Biochemist: The target is a CHAP domain-containing protein from Spirosoma, possibly just one domain of it, and the binder is a 90-residue minibinder.

Target: MAVGKVVATWAAGKVGHRVGDGQCWTFAENALKNANAKTSNDIMGADGVNSDADYVWGTPVSLANLMPGDIVQFNYYTVHVDAADGSSWEETRGEPRHTAIVASVGANGKVVVYEQNATPGGAVKKTTLYFTNTDSITVGGNWWFYRPIPK

Starting binder: MKKDDNSNRITITVAANGKKIDIDFDPNEEYDEDEDYEKDYEETRSILKELYEAAKKVSEELAEALENAIELLDSFYEDIVRKKEEELNQ

Predicted starting complex, target first:
Amino acid sequence: MAVGKVVATWAAGKVGHRVGDGQCWTFAENALKNANAKTSNDIMGADGVNSDADYVWGTPVSLANLMPGDIVQFNYYTVHVDAADGSSWEETRGEPRHTAIVASVGANGKVVVYEQNATPGGAVKKTTLYFTNTDSITVGGNWWFYRPIPK
Amino acid sequence: MKKDDNSNRITITVAANGKKIDIDFDPNEEYDEDEDYEKDYEETRSILKELYEAAKKVSEELAEALENAIELLDSFYEDIVRKKEEELNQ
């Protein structure tokens, strides 16, 4: 079974449950350990993981090549939605850092993720996010996509 | 620990029907025993539900955002209830 499918399947099975200490890093680190993939600790070393740097989870991938089981790292990510009636929505991730696991990839930059610590210490949930501007959607801040690396 | 190791602060702003709602899930904010979390939760949730039902008619993206907000609010409140239960059982 491909590493990404193992990661995504494991993460889906955690919906509604808290993984370890409830931190987003812990959720992704354990997903990679379960898949026998290189973890952030394997890639960055202990000093890197313990620094203020955003985590590295594997090989960088583009939105166009994004697949279930890939990992998103966020830094001051924002998504803003404007509706035709003048209503608006804005939501943030990663103030300063957040990590999520890709569940599915839709059209026009729509990505469903699994995440924990979306609220402090909250259980794993699915969330729809966006990574491309459209007529109604504006995204900002920084994010990076990674493909897990098999050990 | 207050270093931002994996800390994630989520803010949500909704502006609709002349109303503005701001929600801040700040991991560094201390629990305040004087705050009526159940009342705040119920009031905020009721407003979000009304906005969600209206949004379903005009914007799939806004409706999804509001649904996600309700799920986050529910998760946050559930965590507060759990922490209160843990304190009482000490």

Where do they meet?

Structural biologist: The binder's first strand pairs with the target's strand from Ser88 to Thr92, while its second helix lies over the target's Trp89 and reaches Thr119 and Lys125. Every structure and binding outcome here is computed, with nothing measured. Each candidate is compared with the baseline, the best design so far.

Biochemist: The binder's Ile12, in that first strand, rests against the target's Trp89 and Glu91. Is predicted binding increased, decreased or unchanged by I12F?

Structural biologist: Decreased. The complex can no longer be modelled with confidence. An aromatic ring may be too bulky beside the paired strands.

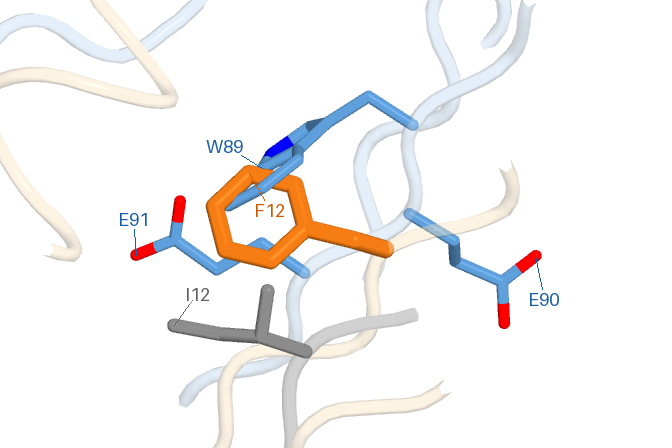
I12F laid onto the earlier pose near target Trp89, Glu90 and Glu91, with the old side chain gray, the new one orange and target residues blue. Each close-up shows one of several predicted models, with close polar atoms joined by dashes; the text counts only contacts that most of the models share.

Biochemist: Ala69, in the binder's second helix, only grazes the target's Trp89. Say we engineer in A69W: gain, loss or no real change?

Structural biologist: No real change is predicted. The new ring packs against the target's Trp89, but the binder loses its Ile10 contacts with the target's Arg93 and Ala118, and a backbone hydrogen bond at its own Thr11. Gains and losses may cancel.

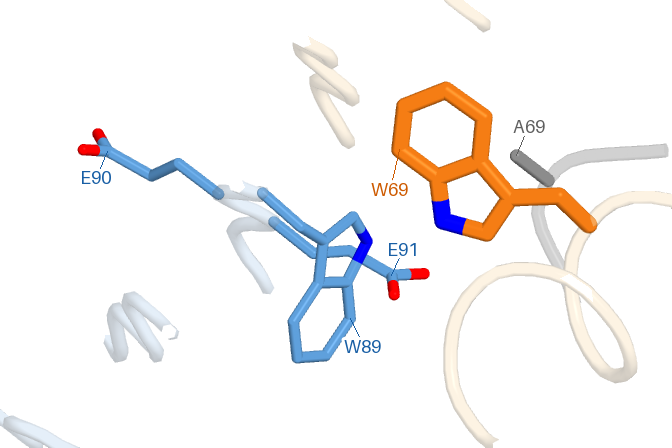
A69W beside target Trp89, Glu90 and Glu91.

Biochemist: Leu66, on the same binder helix, has no steady contact with the target. Does L66R make for a weaker binder?

Structural biologist: Yes, weaker in the prediction, with no reliable placement. Lost contacts cannot explain that. Perhaps a charge disturbs the hydrophobic packing that positions the helix.

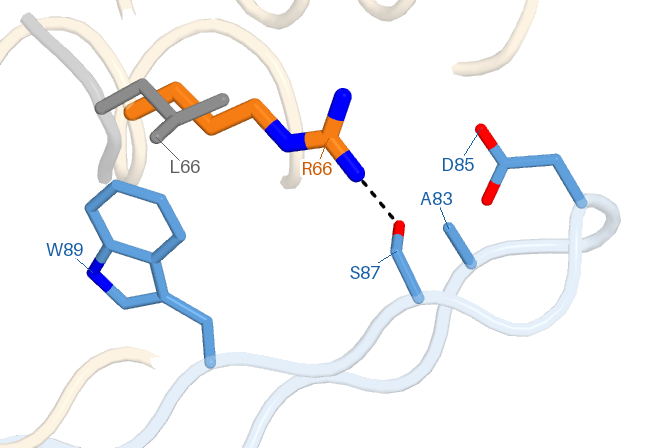
L66R with target Ala83, Asp85, Ser87 and Trp89.

Biochemist: The binder's Asp4, in the N-terminal loop, also lacks a steady partner. What happens with D4V?

Structural biologist: Predicted binding probably stays level. Valine settles against the target's Trp25, Asn50 and Tyr55, while the binder's Asp5 loses its salt bridge to the target's Arg97. The loop seems to trade one attachment for another.

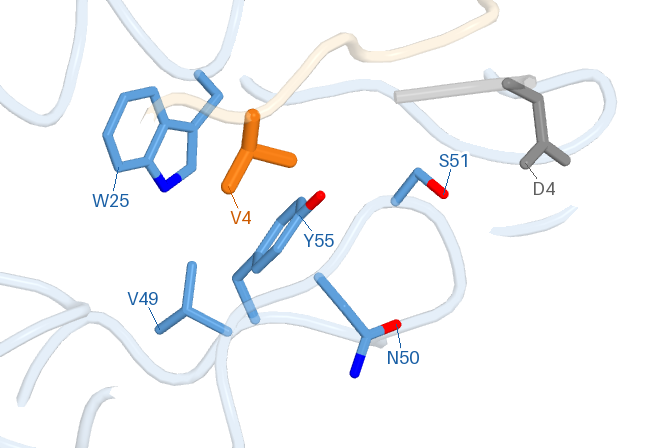
D4V near target Trp25, Asn50 and Tyr55, with the old binder laid onto the new pose.

Biochemist: Ala55, in the binder's first helix, makes no lasting target contact. How would you classify the effect of A55M?

Structural biologist: Predicted binding is increased, so A55M enters the baseline. Methionine only brushes the target's Asp85 and Ser87, but the binder's Leu62 now packs on that serine too. The longer nonpolar side chain may help seat this end of the binder.

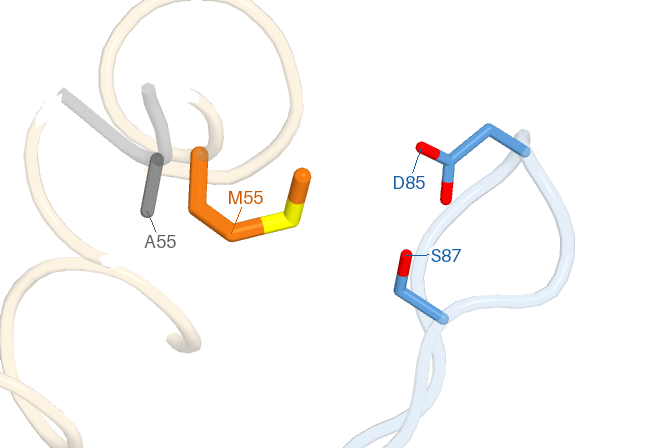
A55M beside target Asp85 and Ser87.

Biochemist: In this baseline, the binder's Leu66 lies against the target's Trp89. Is L66I a gain, a loss or no real change?

Structural biologist: No real change is expected. Isoleucine keeps that contact, although the binder's Ser75 loses a hydrogen bond to the target's Thr119. Given the arginine result, hydrophobic character may matter more here than exact shape.

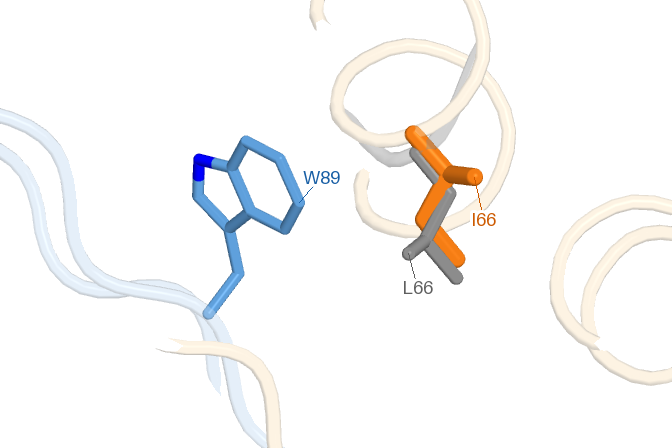
L66I beside target Trp89.

Biochemist: Back to the binder's Met55, with its light touch on the target's Asp85 and Ser87. Does M55Q weaken binding?

Structural biologist: Yes, it is modelled as weaker. Glutamine skims the target's Ala83 and Asp85, and the binder's Thr11 and Ile12 each lose a contact along the strand. Glutamine is about as long as methionine, so the benefit probably requires nonpolar character as well as reach.

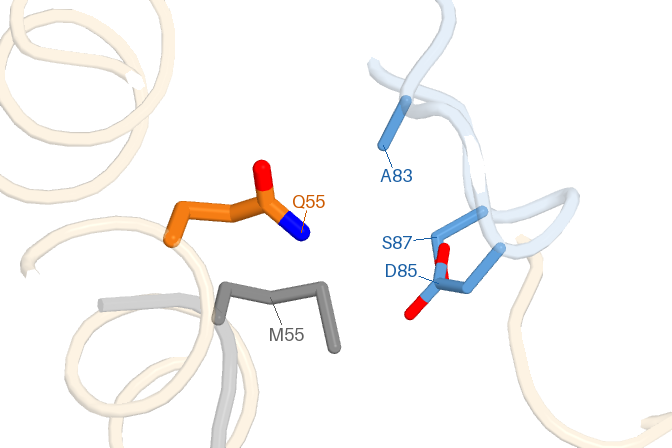
M55Q with target Ala83, Asp85 and Ser87.

Biochemist: The binder's Val14, in the pairing strand, sits against the target's Trp89. What becomes of binding with V14K?

Structural biologist: It deteriorates sharply in the prediction, and no dependable pose emerges. Lysine likely forces a charge into a nonpolar cluster, and it also favors strands less than valine does.

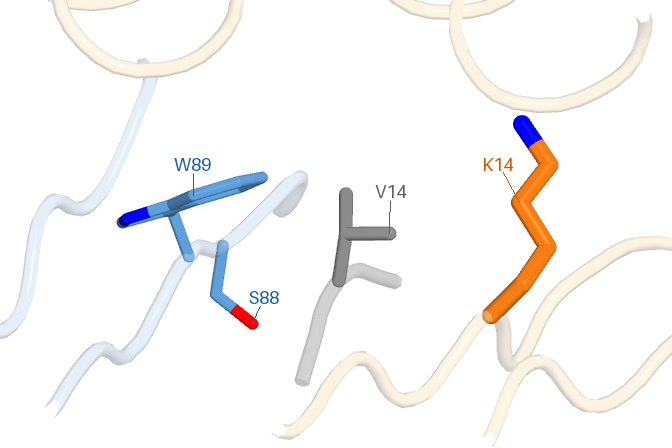
V14K laid onto the earlier pose near target Ser88 and Trp89.

Biochemist: The binder's Glu61, early in the second helix, lightly touches the target's Val81, Tyr130, Ser136 and Ile137. Is binding increased, decreased or unchanged with E61D?

Structural biologist: Decreased, by prediction. Aspartate forms a salt bridge with the target's Lys110 and a backbone hydrogen bond to its Tyr130, yet the binder's Val58 and Leu62 come away from the target's Asp85 and Ser87, respectively. The new polar bonds may come at the cost of better seating.

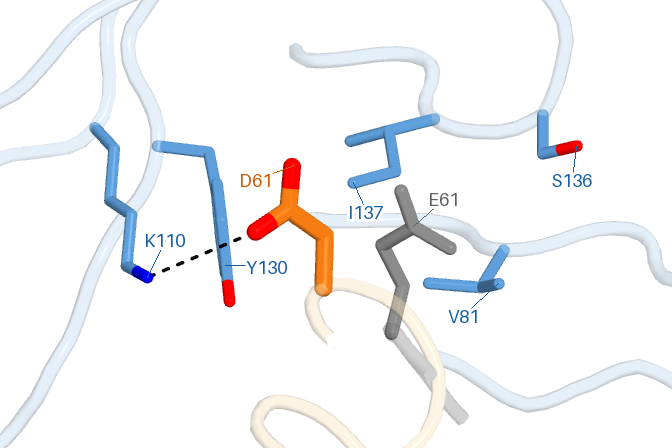
E61D with target Val81, Lys110, Tyr130, Ser136 and Ile137.

Biochemist: The binder's Ala65 packs against the target's Trp89. Suppose we put in A65Y: gain, loss or neither?

Structural biologist: A predicted loss. Tyrosine reaches the target's Val79, Val81, Trp89, Leu129, Tyr130 and Ile137, and hydrogen-bonds to the backbone of that Tyr130. But the pose shifts, and the binder's Asn8 loses contacts with the target's Gly94 and His98. Alanine's small size probably lets the helix lie close.

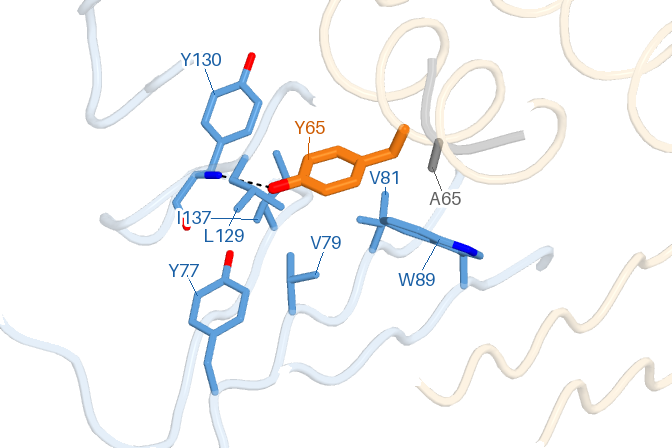
A65Y among target Val79, Val81, Trp89, Leu129, Tyr130 and Ile137.

Biochemist: One turn back, the binder's Leu62 contacts the target's Ser87 and Trp89. Is the L62Y candidate a weaker binder?

Structural biologist: Yes, far weaker as modelled, with no trustworthy arrangement of the two chains. The space probably cannot accommodate a long, rigid ring with a polar tip.

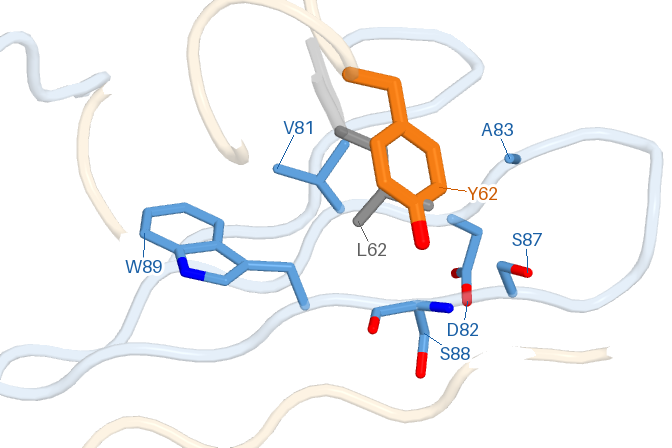
L62Y with target Val81, Ala83, Ser87 and Trp89.

Biochemist: Ser7, in the binder's N-terminal loop, just grazes the target's Glu95, Pro96 and Arg97. What does S7A do?

Structural biologist: Computed binding probably holds level. Alanine leans on the target's Pro96 and Arg97, which suggests that the serine hydroxyl contributes little and the added packing is minor.

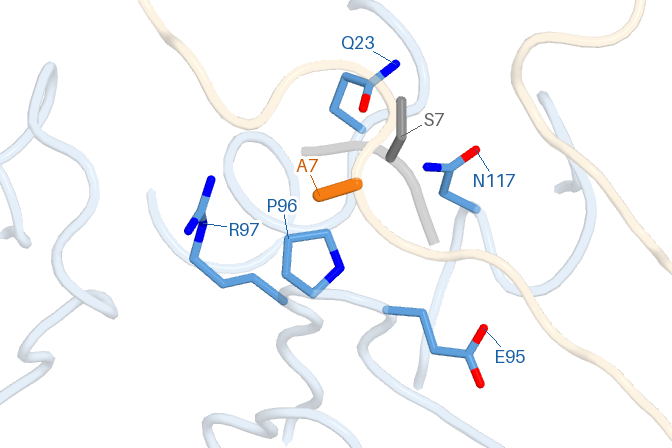
S7A near target Glu95, Pro96 and Arg97.

Biochemist: Return to the binder's Ile12, against the target's Trp89 and Glu91. How do you classify I12L?

Structural biologist: Predicted binding is decreased, and the placement becomes uncertain. Leucine is the same size as isoleucine, so bulk alone cannot be the issue. Branching at the beta carbon, which leucine and phenylalanine both lack, may suit this strand.

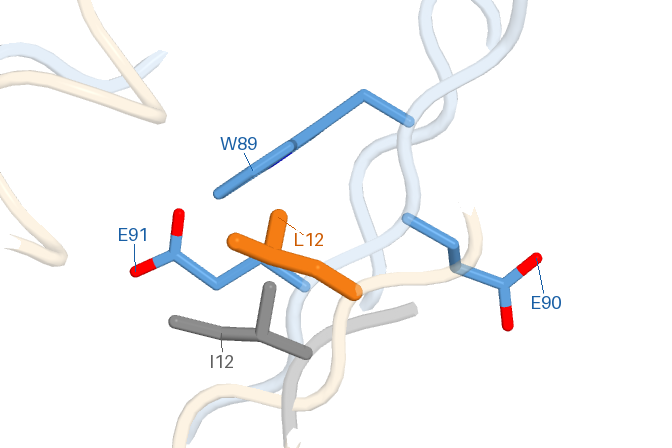
I12L laid onto the earlier pose near target Trp89, Glu90 and Glu91.

Biochemist: Ser59, in the loop between the binder's helices, is in faint contact with the target's Val81 and Ala83. Say we introduce S59F: gain, loss or no real change?

Structural biologist: A large predicted loss, leaving no convincing pose. Phenylalanine may crowd the target or distort the turn into the second helix.

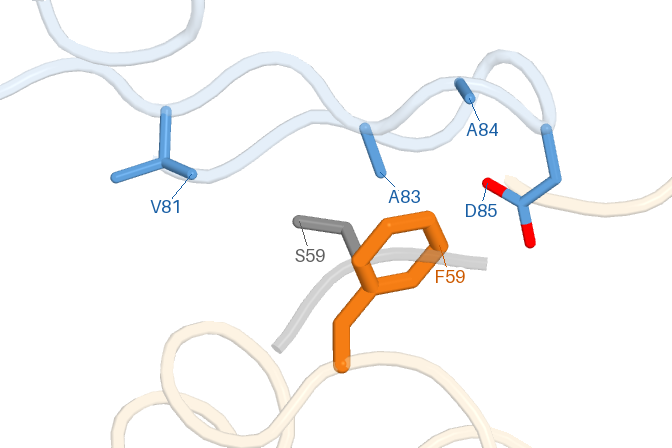
S59F with target Val81, Ala83, Ala84 and Asp85.

Biochemist: The binder's Ala69 packs on the target's Trp89 in the present baseline. Does A69V weaken binding?

Structural biologist: No, predicted binding is about unchanged. Valine keeps the contact, though the pose shifts and the binder's Ile10 leaves the target's Arg93 and Ala118, as with the tryptophan replacement. Extra bulk seems tolerated here without being rewarded.

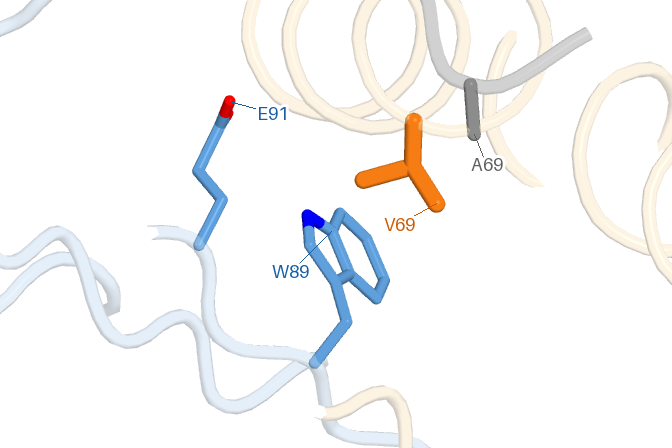
A69V beside target Trp89 and Glu91.

Biochemist: What happens if the binder's Ile12, still on the target's Trp89 and Glu91, is shortened by I12V?

Structural biologist: Binding is expected to deteriorate. Valine hardly reaches the target's Trp89 and no longer packs on its Glu91, while the binder's Glu64 loses hold of the target's Thr128. Taken together, the three replacements suggest this position needs both isoleucine's branching and its length.

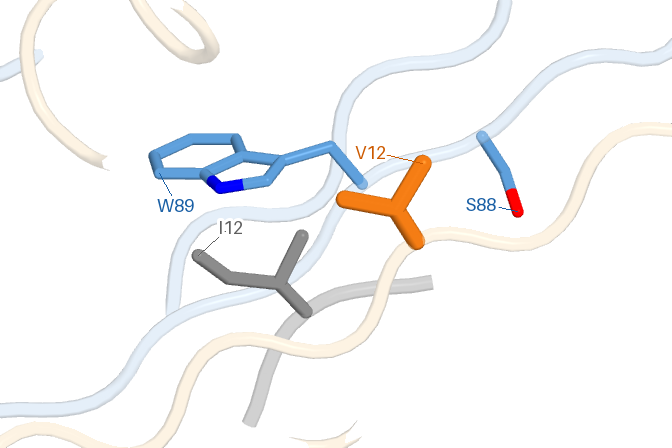
I12V near target Ser88 and Trp89, with the old binder laid onto the new pose.

Biochemist: Asp79, farther along the binder's second helix, skims the target's Pro120 and Gly121. Is binding increased, decreased or unchanged by D79E?

Structural biologist: Essentially unchanged in the prediction. Glutamate skims the same residues. Neither offers a charged partner, so a longer acid probably has little to gain.

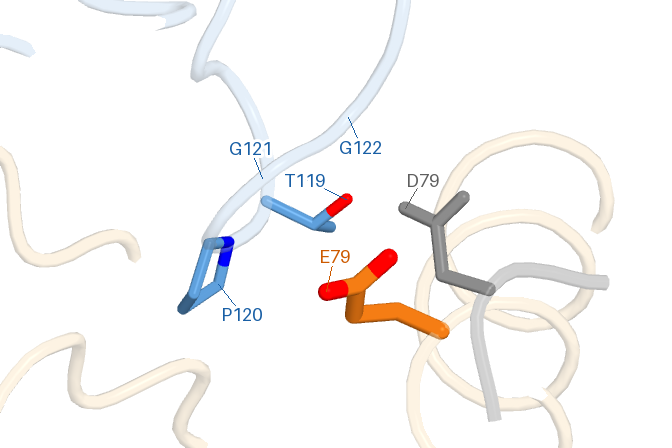
D79E near target Thr119, Pro120, Gly121 and Gly122.

Biochemist: Take the binder's Leu62 again, on the target's Ser87 and Trp89. With L62I, is it gain, loss or no real change?

Structural biologist: A large predicted gain, and this candidate becomes the baseline. Isoleucine keeps both contacts and adds the target's Val81 and Ser88, while the binder's Met55 now packs on the target's Ser87. Branching close to the backbone seems to fill a shallow space that leucine fits less well and tyrosine overfills.

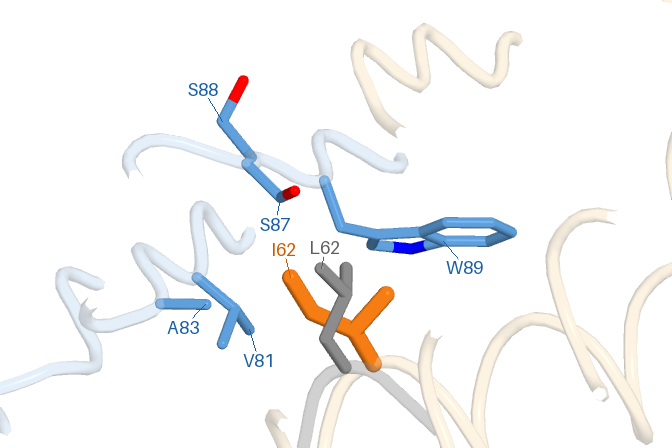
L62I among target Val81, Ser87, Ser88 and Trp89.

Biochemist: Which design comes out best overall?

Structural biologist: The one carrying A55M+L62I. It has a confidently modelled interface and is predicted to bind far better than the starting design.

Final binder: MKKDDNSNRITITVAANGKKIDIDFDPNEEYDEDEDYEKDYEETRSILKELYEAMKKVSEEIAEALENAIELLDSFYEDIVRKKEEELNQ

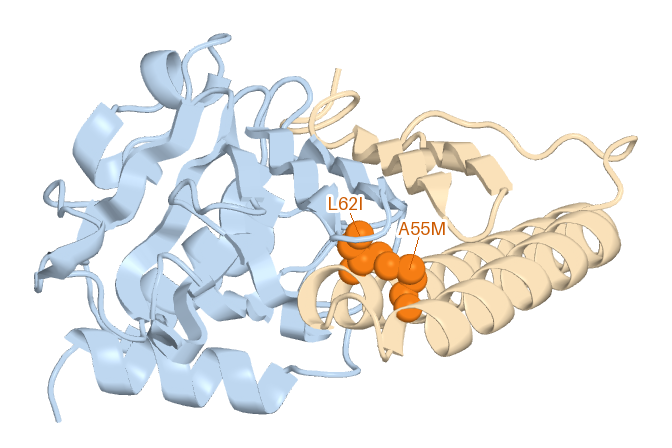
The whole final complex, with the target pale blue, the binder pale orange and the side chains that differ from the start as orange spheres.

Biochemist: So what does this target want from a binder?

Structural biologist: The predictions favor a strand paired with the target's Ser88 to Thr92, through binder positions 11, 13 and 15, and a closely fitted nonpolar cluster around the target's Trp89. On the binder, that means isoleucine at 12 and 62, valine at 14, a small alanine at 65, and leucine or isoleucine at 66. Methionine at 55 is preferred near the target's Ser87.

Around that core, the binder's Glu64 and Glu71 form salt bridges with the target's Lys110 and Lys125, its Leu72 and Phe76 cover the target's Thr119, and its Asn8 hydrogen-bonds to the target's His98, though none of these is tested by replacement. Binder positions 4, 7, 69 and 79 accept the changes tried without clear benefit.

The predictions argue against positive charge at binder positions 14 and 66, aromatic rings at 12, 59, 62 and 65, glutamine at 55 and aspartate at 61. Even leucine or valine at 12 is disfavored. Extra contacts appear to help only when the side chain fits without unseating the rest of the binder.